# Editing an antibody Fv against a Pseudoalteromonas beta-barrel

The target was an outer membrane beta-barrel protein from Pseudoalteromonas.

Target sequence: MIFLSGQYQTMGNSDDGVDVDLNWLSAGIGYRTAIGANTDFYGLATYENVELEASYRGSSASNDENGYSLSVGVRSMVSDNIELDGRVGNVDIADESETSFSVGARYYINNNVSLGANYTSLDELDLVSLTARYSF

Starting Fv, numbered sequentially along each chain: VH: EVQLVQSGAEVKKPGESLKISCKGSGYFFLFSVIGWVRQMPGKGLEWMGIIIYSPQLTRYSPSFQGQVTISADKSITTAYLQWSSLKASDTAMYYCARQNILSSHGDEYWGQGTLVTVSS VL: DIVMTQTPLSSPVTLGQPASISCRSSQSLLNKKGINRLSWLQQRPGQPPRLLIYKASNRASGVPDRFSGSGAGTDFTLKISRVEAEDVGVYYCMQRLELPFTFGGGTKVEIK

This is the structural model for those sequences.
């Protein structure tokens, strides 16, 4: 069963004398198959766009980089509308790659539309994200 | 493992140019702030400037503005410190240091240093 | 520029005894988030500097718990509860509140 996934993440840091903002957009396609009554195994391929903006005393600069991610995961319905998820993958951006680990929860509004929240560990980063999924 | 490896020691004459390097590994270089620090013989530490690797924003200490150039080459994960015309007073140890620009944990790593000797 | 003043310049100590190093800034190092932007670095003989303490009181990874940082605003202290032979070196405070970042003059810790 094919599904679409979109994700937007943002974070900032001003602790090093320069204000930095990160915006991270992900979009992709996955495929899932049942491995239990309430549990699916899936693969997911996403395009990644990471924008960094740095500013200091009215001067600013920004840049964005593109990449991709390949991941596999397991998700399980723990109620009629709530799904828990675990994922491991590899993220390649600007010709650099690292392993990612993610856990999350998702609420199904209906059979086709759901909203979720994830925690992802990637290299030195801990990211919290909001996700949307459309299921055919 | 995070590593910063600097280029080897240099012996130069006044008026010569020099470019020393700091190559990083073991982390996303995309999220790096690389700082350069001078330590003159028997003296303390002096902050020279930084480069934010992306979007390549550079800031210098006023004492070093116009005296050196800080740059980076993304393709080989390397930051540089460069002089167009060395002076005898540039004799010192030069360190690079890296922090992640998004980290709140104070993860900071230092290169081994590059000794630059400028003498007639 | 923020001026950082360290005392003492030299701190000879007997092995196993405490050492205390003071750092004072020319202006408050408290940022708008209420965080003191002060770090302590250690430089052992012949080695590059190493981060010991960040944000005035947080130990960096791998730093023994005999090192502690305290203070706020303009007055900061690094303490070594029981000095060991490996603690010999020069210690620097560094402000990270605003560019240009600046260091204290250093304090040499040595065994007497």
């Amino acid at each position: 069963m094919i599904f679409l996934s979109g994700q937007y993440q943002t974070m900032g840091n001003s602790d090093d004398g320069v204000d930095v903002d990160l915006n991270w957009l992900s979009a992709g396609i996955g495929y899932r198959t049942a491995i239990g009554a309430n549990t699916d195994f899936y693969g997911l391929a996403t395009y990644e766009n990471v924008e960094l903006e740095a500013s200091y005393r009215g001067s600013s600069a920004s840049n964005d980089e593109n990449g991709y991610s390949l991941s596999v995961g397991v998700r399980s319905m723990v109620s009629d509308n709530i799904e828990l998820d675990g994922r491991v993958g590899n993220v390649d951006i600007a010709d650099e790659s690292e392993t990612s680990f993610s856990v999350g929860a998702r609420y199904y509004i209906n059979n086709n539309v759901s909203l979720g929240a994830n925690y992802t560990s990637l290299d030195e980063l801990d990211l919290v994200s909001l996700t949307a999924r459309y299921s055919f | 493992e995070v590593q910063l490896v600097q280029s080897g020691a240099e012996v130069k004459k006044p008026g010569e140019s020099l470019k020393i390097s700091c190559k990083g590994s073991g982390y996303f270089f995309l999220f790096s702030v690389i700082g350069w620090v001078r330590q003159m013989p028997g003296k303390g530490l002096e902050w020279m400037g930084i480069i934010i690797y992306s979007p390549q924003l550079t800031r210098y200490s006023p004492s070093f503005q116009g005296q050196v150039t800080i740059s980076a080459d993304k393709s080989i994960t390397t930051a540089y410190l460069q002089w167009s015309s060395l002076k005898a007073s540039d004799t010192a140890m030069y360190y690079c240091a890296r922090q992640n620009i998004l980290s709140s944990h104070g993860d900071e790593y230092w290169g081994q240093g590059t000794l630059v000797t400028v003498s007639s | 520029d923020i001026v950082m003043t360290q005392t003492p310049l030299s701190s000879p100590v007997t092995l196993g005894q405490p050492a205390s190093i003071s750092c004072r800034s020319s202006q408050s190092l408290l940022n708008k988030k209420g965080i003191n932007r002060l770090s302590w670095l250690q430089q052992r003989p012949g080695q590059p500097p190493r981060l010991l303490i960040y944000k005035a009181s947080n130990r960096a990874s791998g730093v023994p718990d005999r090192f502690s940082g305290s203070g706020a605003g303009t007055d900061f202290t690094l303490k070594i509860s029981r000095v060991e032979a490996e603690d010999v070196g020069v210690y620097y405070c560094m402000q990270r509140l605003e560019l240009p970042f600046t260091f204290g003059g250093g304090t040499k810790v040595e065994i007497k």

All structures and binding effects described here were computed, and experiments might show otherwise.

## Heavy-chain I52->V and L57->F

The first mutant combined two CDR-H2 edits, I52->V and L57->F. Heavy-chain I52 had rested on target V18, and heavy-chain L57 on target A54. The pair was predicted to be beneficial and became the baseline, the design on which further edits were made.

The valine now met target A54, while the phenylalanine spread across target V18, A54, S55, Y56, S59, S60 and A61. A broad ring probably covered these strands better than leucine, although neither edit was tested alone.

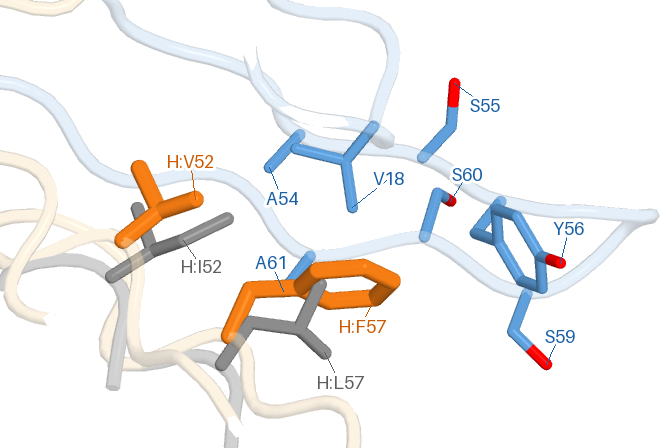
Heavy-chain L57->F and I52->V near target V18, A54 and Y56, with old side chains gray, new ones orange and target residues blue. These views use one predicted model apiece and draw its polar contacts as dashes; some don't hold up in repeat predictions, and the text doesn't count them.

## Heavy-chain F28->Y, F31->K and N100->G with light-chain L99->Y

Before these edits, heavy-chain F28 lay against target V91, E96, S97, E98 and L122, and heavy-chain F31 against target L22, W24, V50, L52 and L125. Heavy-chain N100 touched target E124, and light-chain L99 touched target G17 and Y56.

Replacing all four was predicted to be strongly deleterious, and the baseline stood. The mutant could not be placed reliably on the target, so its contacts were unknown. Putting a charged lysine into a hydrophobic patch was one plausible cause.

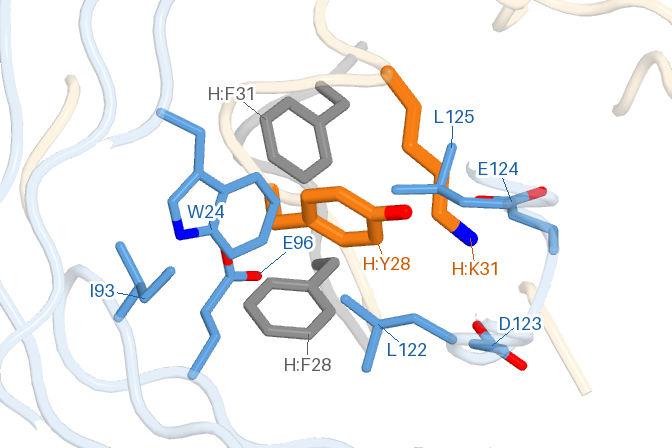
Heavy-chain F28->Y and F31->K, laid onto the baseline pose, near target W24, E96, L122 and L125.

## Heavy-chain S103->A

In CDR-H3, S103->A removed the hydroxyl of a serine that only grazed target N13. The predicted effect was neutral, and the baseline was kept. Alanine made no lasting target contact, and the hydroxyl had apparently contributed little.

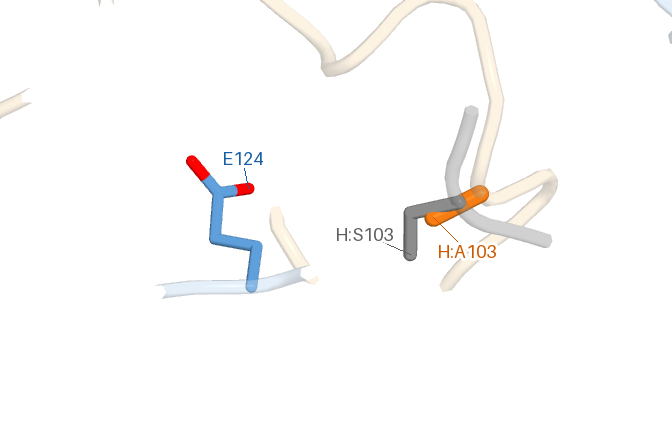
Heavy-chain S103->A beside target E124.

## Light-chain F101->W

The CDR-L3 edit F101->W enlarged a ring lying on target D16 and G17. It was predicted to be neutral and was not retained. Tryptophan stayed on target D16 and hydrogen-bonded to its backbone but left G17, so gain and loss may have cancelled.

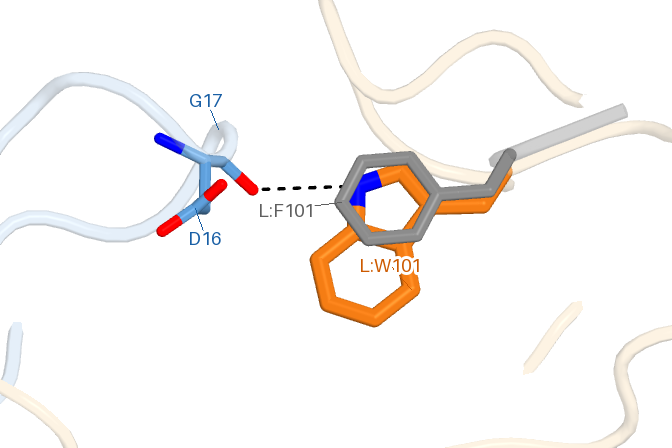
Light-chain F101->W with target D16 and G17.

## Heavy-chain S104->G

S104->G removed a CDR-H3 side chain that had no persistent contact with the target. With a neutral prediction, the baseline remained unchanged. Glycine did not engage the target either, suggesting that the serine was dispensable.

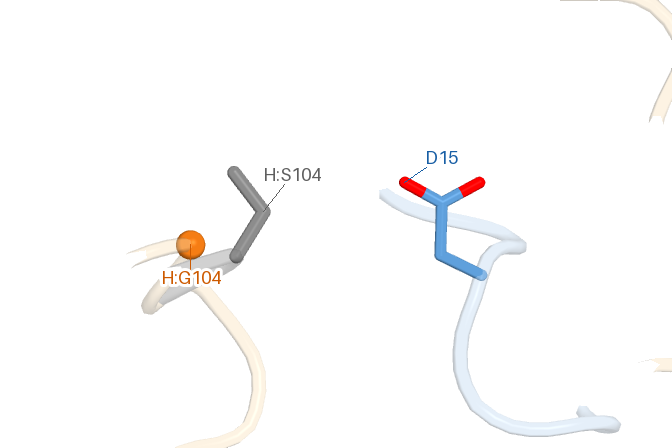
Heavy-chain S104->G near target D15.

## Light-chain R37->E

R37->E reversed the charge of a CDR-L1 residue that leaned on target D15 and hydrogen-bonded to its backbone. The reversal was predicted to be neutral and was set aside. Glutamate placed a like charge near target D15, but light-chain K55 formed a salt bridge to that aspartate, perhaps compensating.

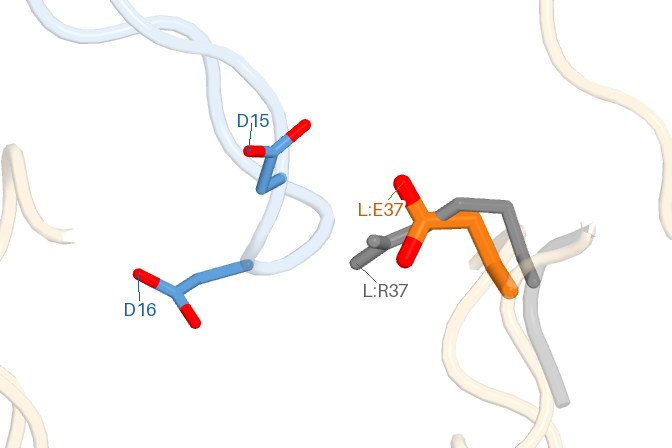
Light-chain R37->E beside target D15 and D16.

## Heavy-chain Q99->R, S103->A, S104->K and G106->Y

These edits all fell in CDR-H3. Heavy-chain Q99 and S103 had only brushed target D16 and N13, respectively, while heavy-chain S104 and G106 lacked stable contacts. The combination was predicted to be beneficial, and all four edits entered the baseline.

Arginine formed a salt bridge with target D16, tyrosine settled on target D15, and alanine lightly touched target E124 and L125. Lysine lay along target E124 to D126, hydrogen-bonding to target S121 and the backbones of D123 and E124. Longer, basic side chains probably suited these acidic loops. Credit could not be divided, though S103->A alone had been neutral.

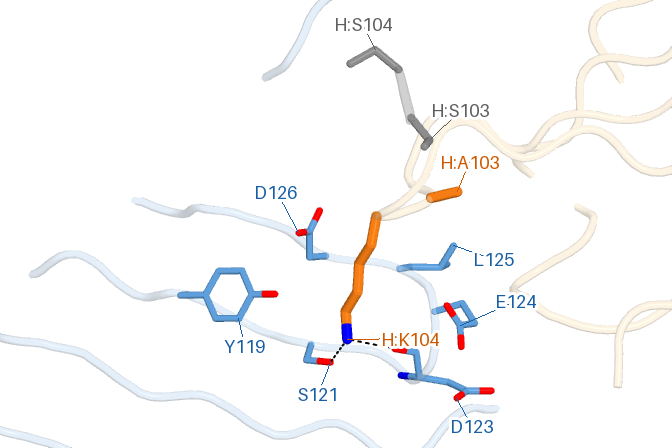
Heavy-chain S104->K and S103->A near target S121 and D123 to D126, with the old binder laid onto the new pose.

## Heavy-chain F29->K with light-chain L99->E

Heavy-chain F29 in CDR-H1 had made a backbone hydrogen bond to target E96, and light-chain L99 in CDR-L3 had covered target G17 and Y56. Giving both a charge was predicted to be strongly deleterious, so neither edit was kept.

Lysine gained a salt bridge with target E96, but the backbone bonds to it from heavy-chain positions 29 and 30 disappeared. The new glutamate retained only target Y56. The salt bridge may have been poor compensation for lost backbone bonds and nonpolar packing.

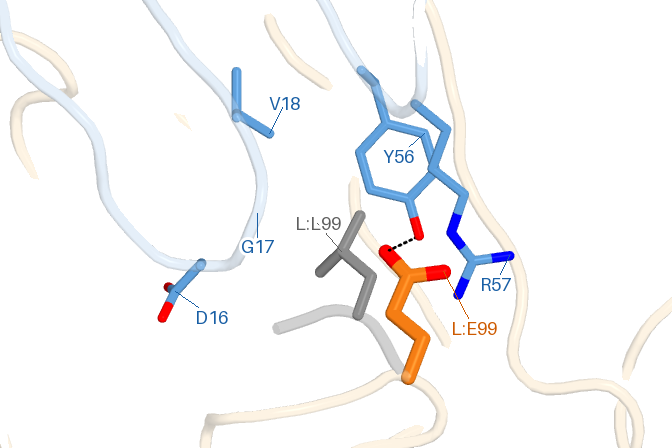
Light-chain L99->E near target D16, G17, Y56 and R57.

## Heavy-chain F29->H, P55->F, R99->G and L102->K

In the baseline, heavy-chain F29 hydrogen-bonded to target E96, heavy-chain P55 touched target A61 and S62, and heavy-chain R99 paired with target D16. Heavy-chain L102 nestled among target M11, L22, L125 and L127, with a backbone bond to D126. The mutant, predicted to be strongly deleterious, was discarded.

Histidine still engaged target E96, and phenylalanine reached target L52, S62 and N63. Glycine lost the salt bridge, while lysine left the target leucines and lay on target M11, G12 and N13. The CDR-H3 losses offered a likely but unisolated explanation.

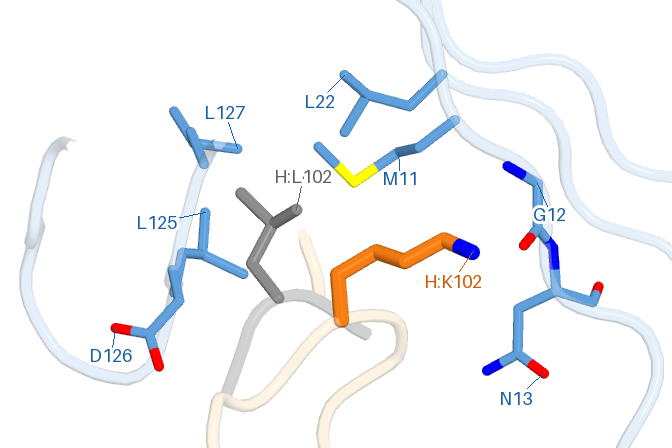
Heavy-chain L102->K among target M11, G12, N13, L22 and L125.

## Heavy-chain L30->I, P55->T and K104->P with light-chain I35->N

Heavy-chain L30 had bonded through its backbone to target E96, heavy-chain P55 had met target A61 and S62, and heavy-chain K104 had engaged target S121 and D123 to D126. Light-chain I35 had no regular partner. Together the edits were predicted to be deleterious, leaving the baseline in place.

Isoleucine and threonine preserved the earlier contacts, adding target E65 and L52 respectively, and asparagine remained unengaged. The new proline touched only target D126. Lacking both lysine's amine and a backbone NH, it could donate no hydrogen bonds, which may have contributed.

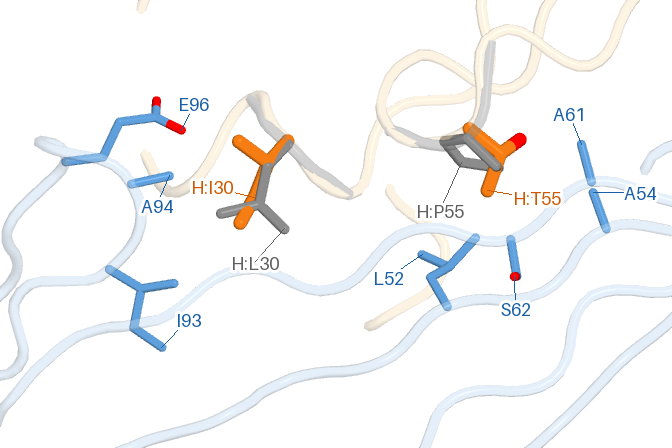
Heavy-chain P55->T and L30->I near target L52, A61, S62 and E96.

## Heavy-chain Y27->F and R59->G

Heavy-chain Y27 in CDR-H1 had lain on target D123 to L125, with a backbone bond to target E98. Heavy-chain R59 in CDR-H2 had rested on target Y56 and hydrogen-bonded to target S59. A strongly deleterious effect was predicted, and both edits were dropped.

Phenylalanine only skimmed the target, and glycine lost contact. The mutant probably loosened two separate parts of the interface at once.

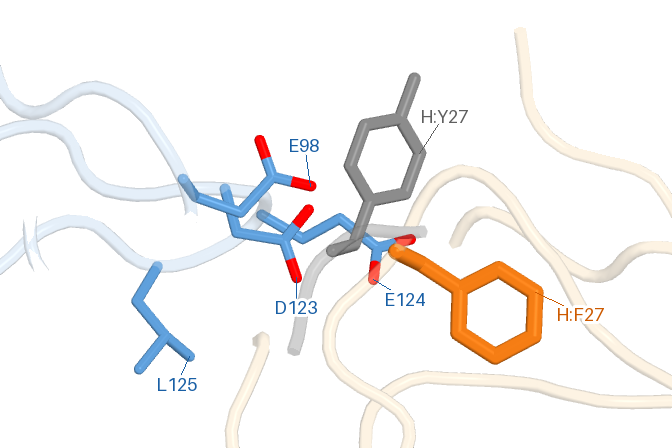
Heavy-chain Y27->F with target E98, D123, E124 and L125.

## Heavy-chain I101->P

I101->P replaced a CDR-H3 residue in loose contact with target M11, N13, V20, L22 and L52. This edit was predicted to be beneficial and joined the baseline.

Proline sat against target N13 and V20 and made a backbone hydrogen bond to N13. Its ring may have held the loop in a shape suited to that bond. Contacts also shifted elsewhere, with heavy-chain F28 leaving target L125 and gaining a backbone bond to target D123.

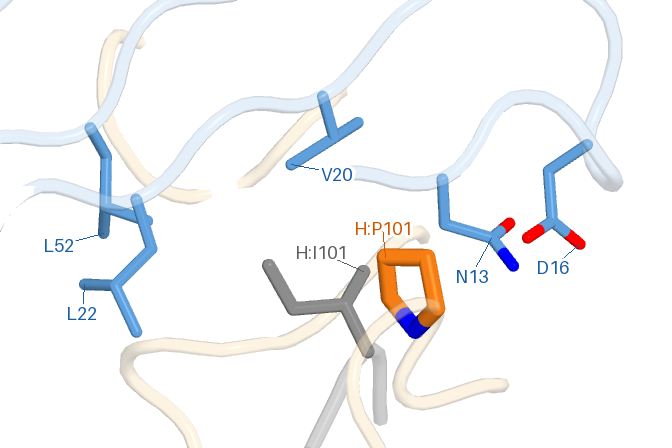
Heavy-chain I101->P near target N13, V20 and L22.

## Light-chain F101->L

F101->L removed the CDR-L3 ring that covered target D16 and G17. The change was predicted to be neutral and was not carried forward. Leucine still touched target D16, and together with the tryptophan result this suggested tolerance for various bulky hydrophobic residues.

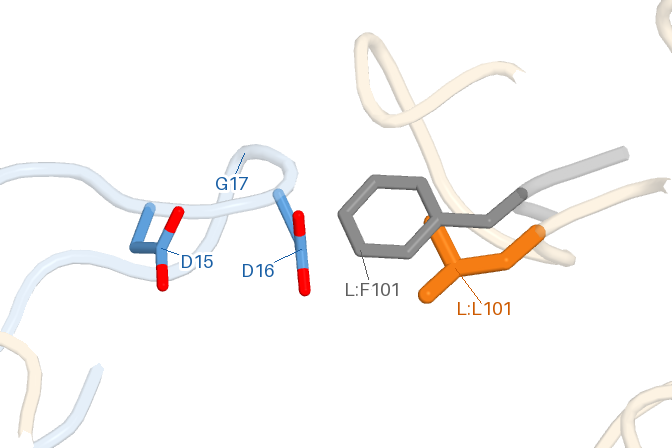
Light-chain F101->L beside target D15, D16 and G17.

## Heavy-chain L30->D, S54->H, F57->L and R59->V

Heavy-chain L30 had contacted target L52, E65 and E96, while heavy-chain S54 hardly reached target L52, N63 and E65. Heavy-chain F57 had spanned target A54 to Y56 and S59 to A61, and heavy-chain R59 had held target Y56 and S59. The set was predicted to be deleterious and was not adopted.

Histidine gained a hydrogen bond to target E65, but aspartate disengaged, possibly repelled by the target's nearby glutamates. Leucine kept only target A54 and S55, and valine only target Y56. These losses presumably outweighed the new bond.

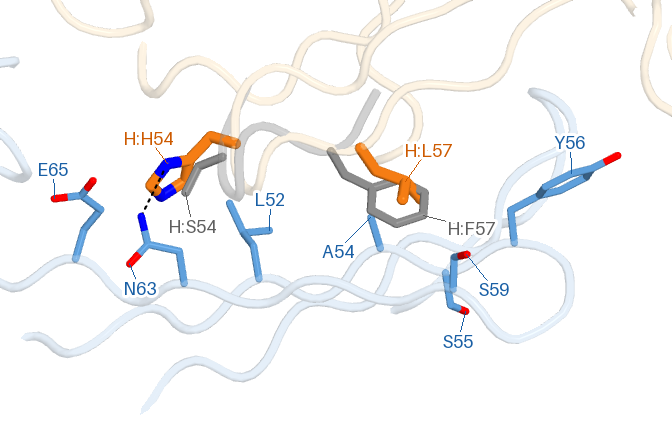
Heavy-chain F57->L and S54->H near target L52, A54, Y56, N63 and E65.

## Heavy-chain F28->N and P55->R

Heavy-chain F28 had fitted against target V91, E96 to E98, L122 and D123, and heavy-chain P55 against target A54 and A61 to N63. Exchanging both was predicted to be strongly deleterious, and the baseline held.

Asparagine touched only target E96, and heavy-chain L30 lost its backbone bond there. Arginine kept most of the proline's contacts and hydrogen-bonded to the backbone of target S62. Loss of the aromatic ring seemed the likelier cause, though the edits were not separated.

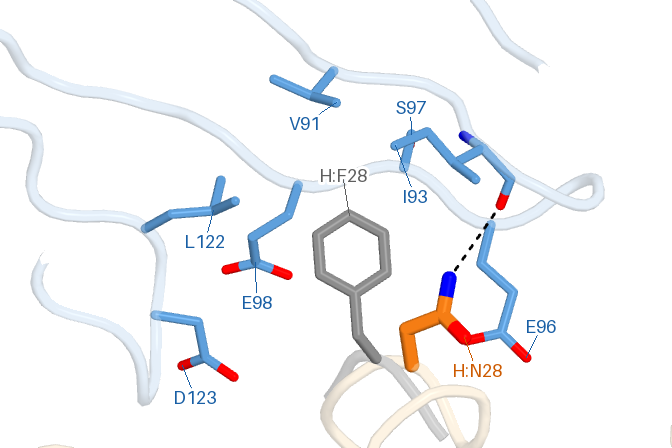
Heavy-chain F28->N among target V91, E96, S97, E98, L122 and D123.

## The resulting design and the target's preferences

The best design carried heavy-chain I52->V, L57->F, Q99->R, I101->P, S103->A, S104->K and G106->Y, with the light chain unchanged. Relative to the start, these edits were predicted to be strongly beneficial, and the interface was modelled with confidence.

Final sequence: VH: EVQLVQSGAEVKKPGESLKISCKGSGYFFLFSVIGWVRQMPGKGLEWMGIIVYSPQFTRYSPSFQGQVTISADKSITTAYLQWSSLKASDTAMYYCARRNPLAKHYDEYWGQGTLVTVSS VL: DIVMTQTPLSSPVTLGQPASISCRSSQSLLNKKGINRLSWLQQRPGQPPRLLIYKASNRASGVPDRFSGSGAGTDFTLKISRVEAEDVGVYYCMQRLELPFTFGGGTKVEIK

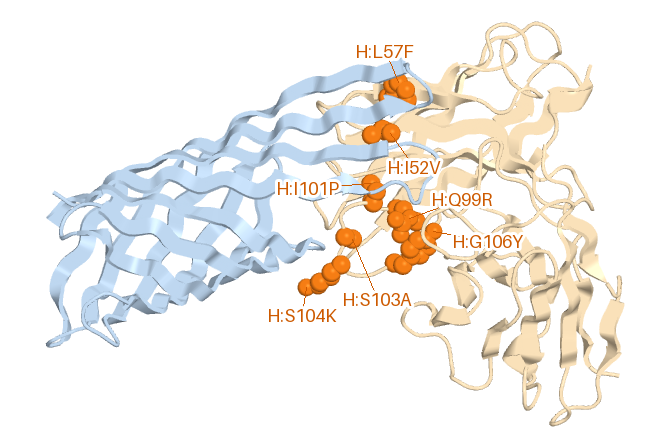
The whole complex, with the target pale blue, the binder pale orange and side chains differing from the start shown as orange spheres.

The predictions favored an interface carried mainly by the heavy chain, although most evidence came from combined edits. Its hydrophobic anchors were heavy-chain F28 near target V91 and L122, heavy-chain L30 and F31 around target L52, and heavy-chain L102 against target M11 and L22. Along target A54 to N63, the preferred arrangement was an aromatic ring at heavy-chain position 57, accompanied by heavy-chain V52, P55 and R59.

The acidic target loops were best matched by basic heavy-chain R99 and K104, facing target D16 and D126, with heavy-chain Y106 on target D15. Proline at heavy-chain position 101 was the only edit predicted to help on its own, while light-chain positions 37 and 101 tolerated the replacements tried.

The predictions disfavored combinations that put charges on hydrophobic anchors, shrank heavy-chain F28, F57 or R59, or broke backbone hydrogen bonds to target E96 and E124, even when a new polar contact appeared in exchange.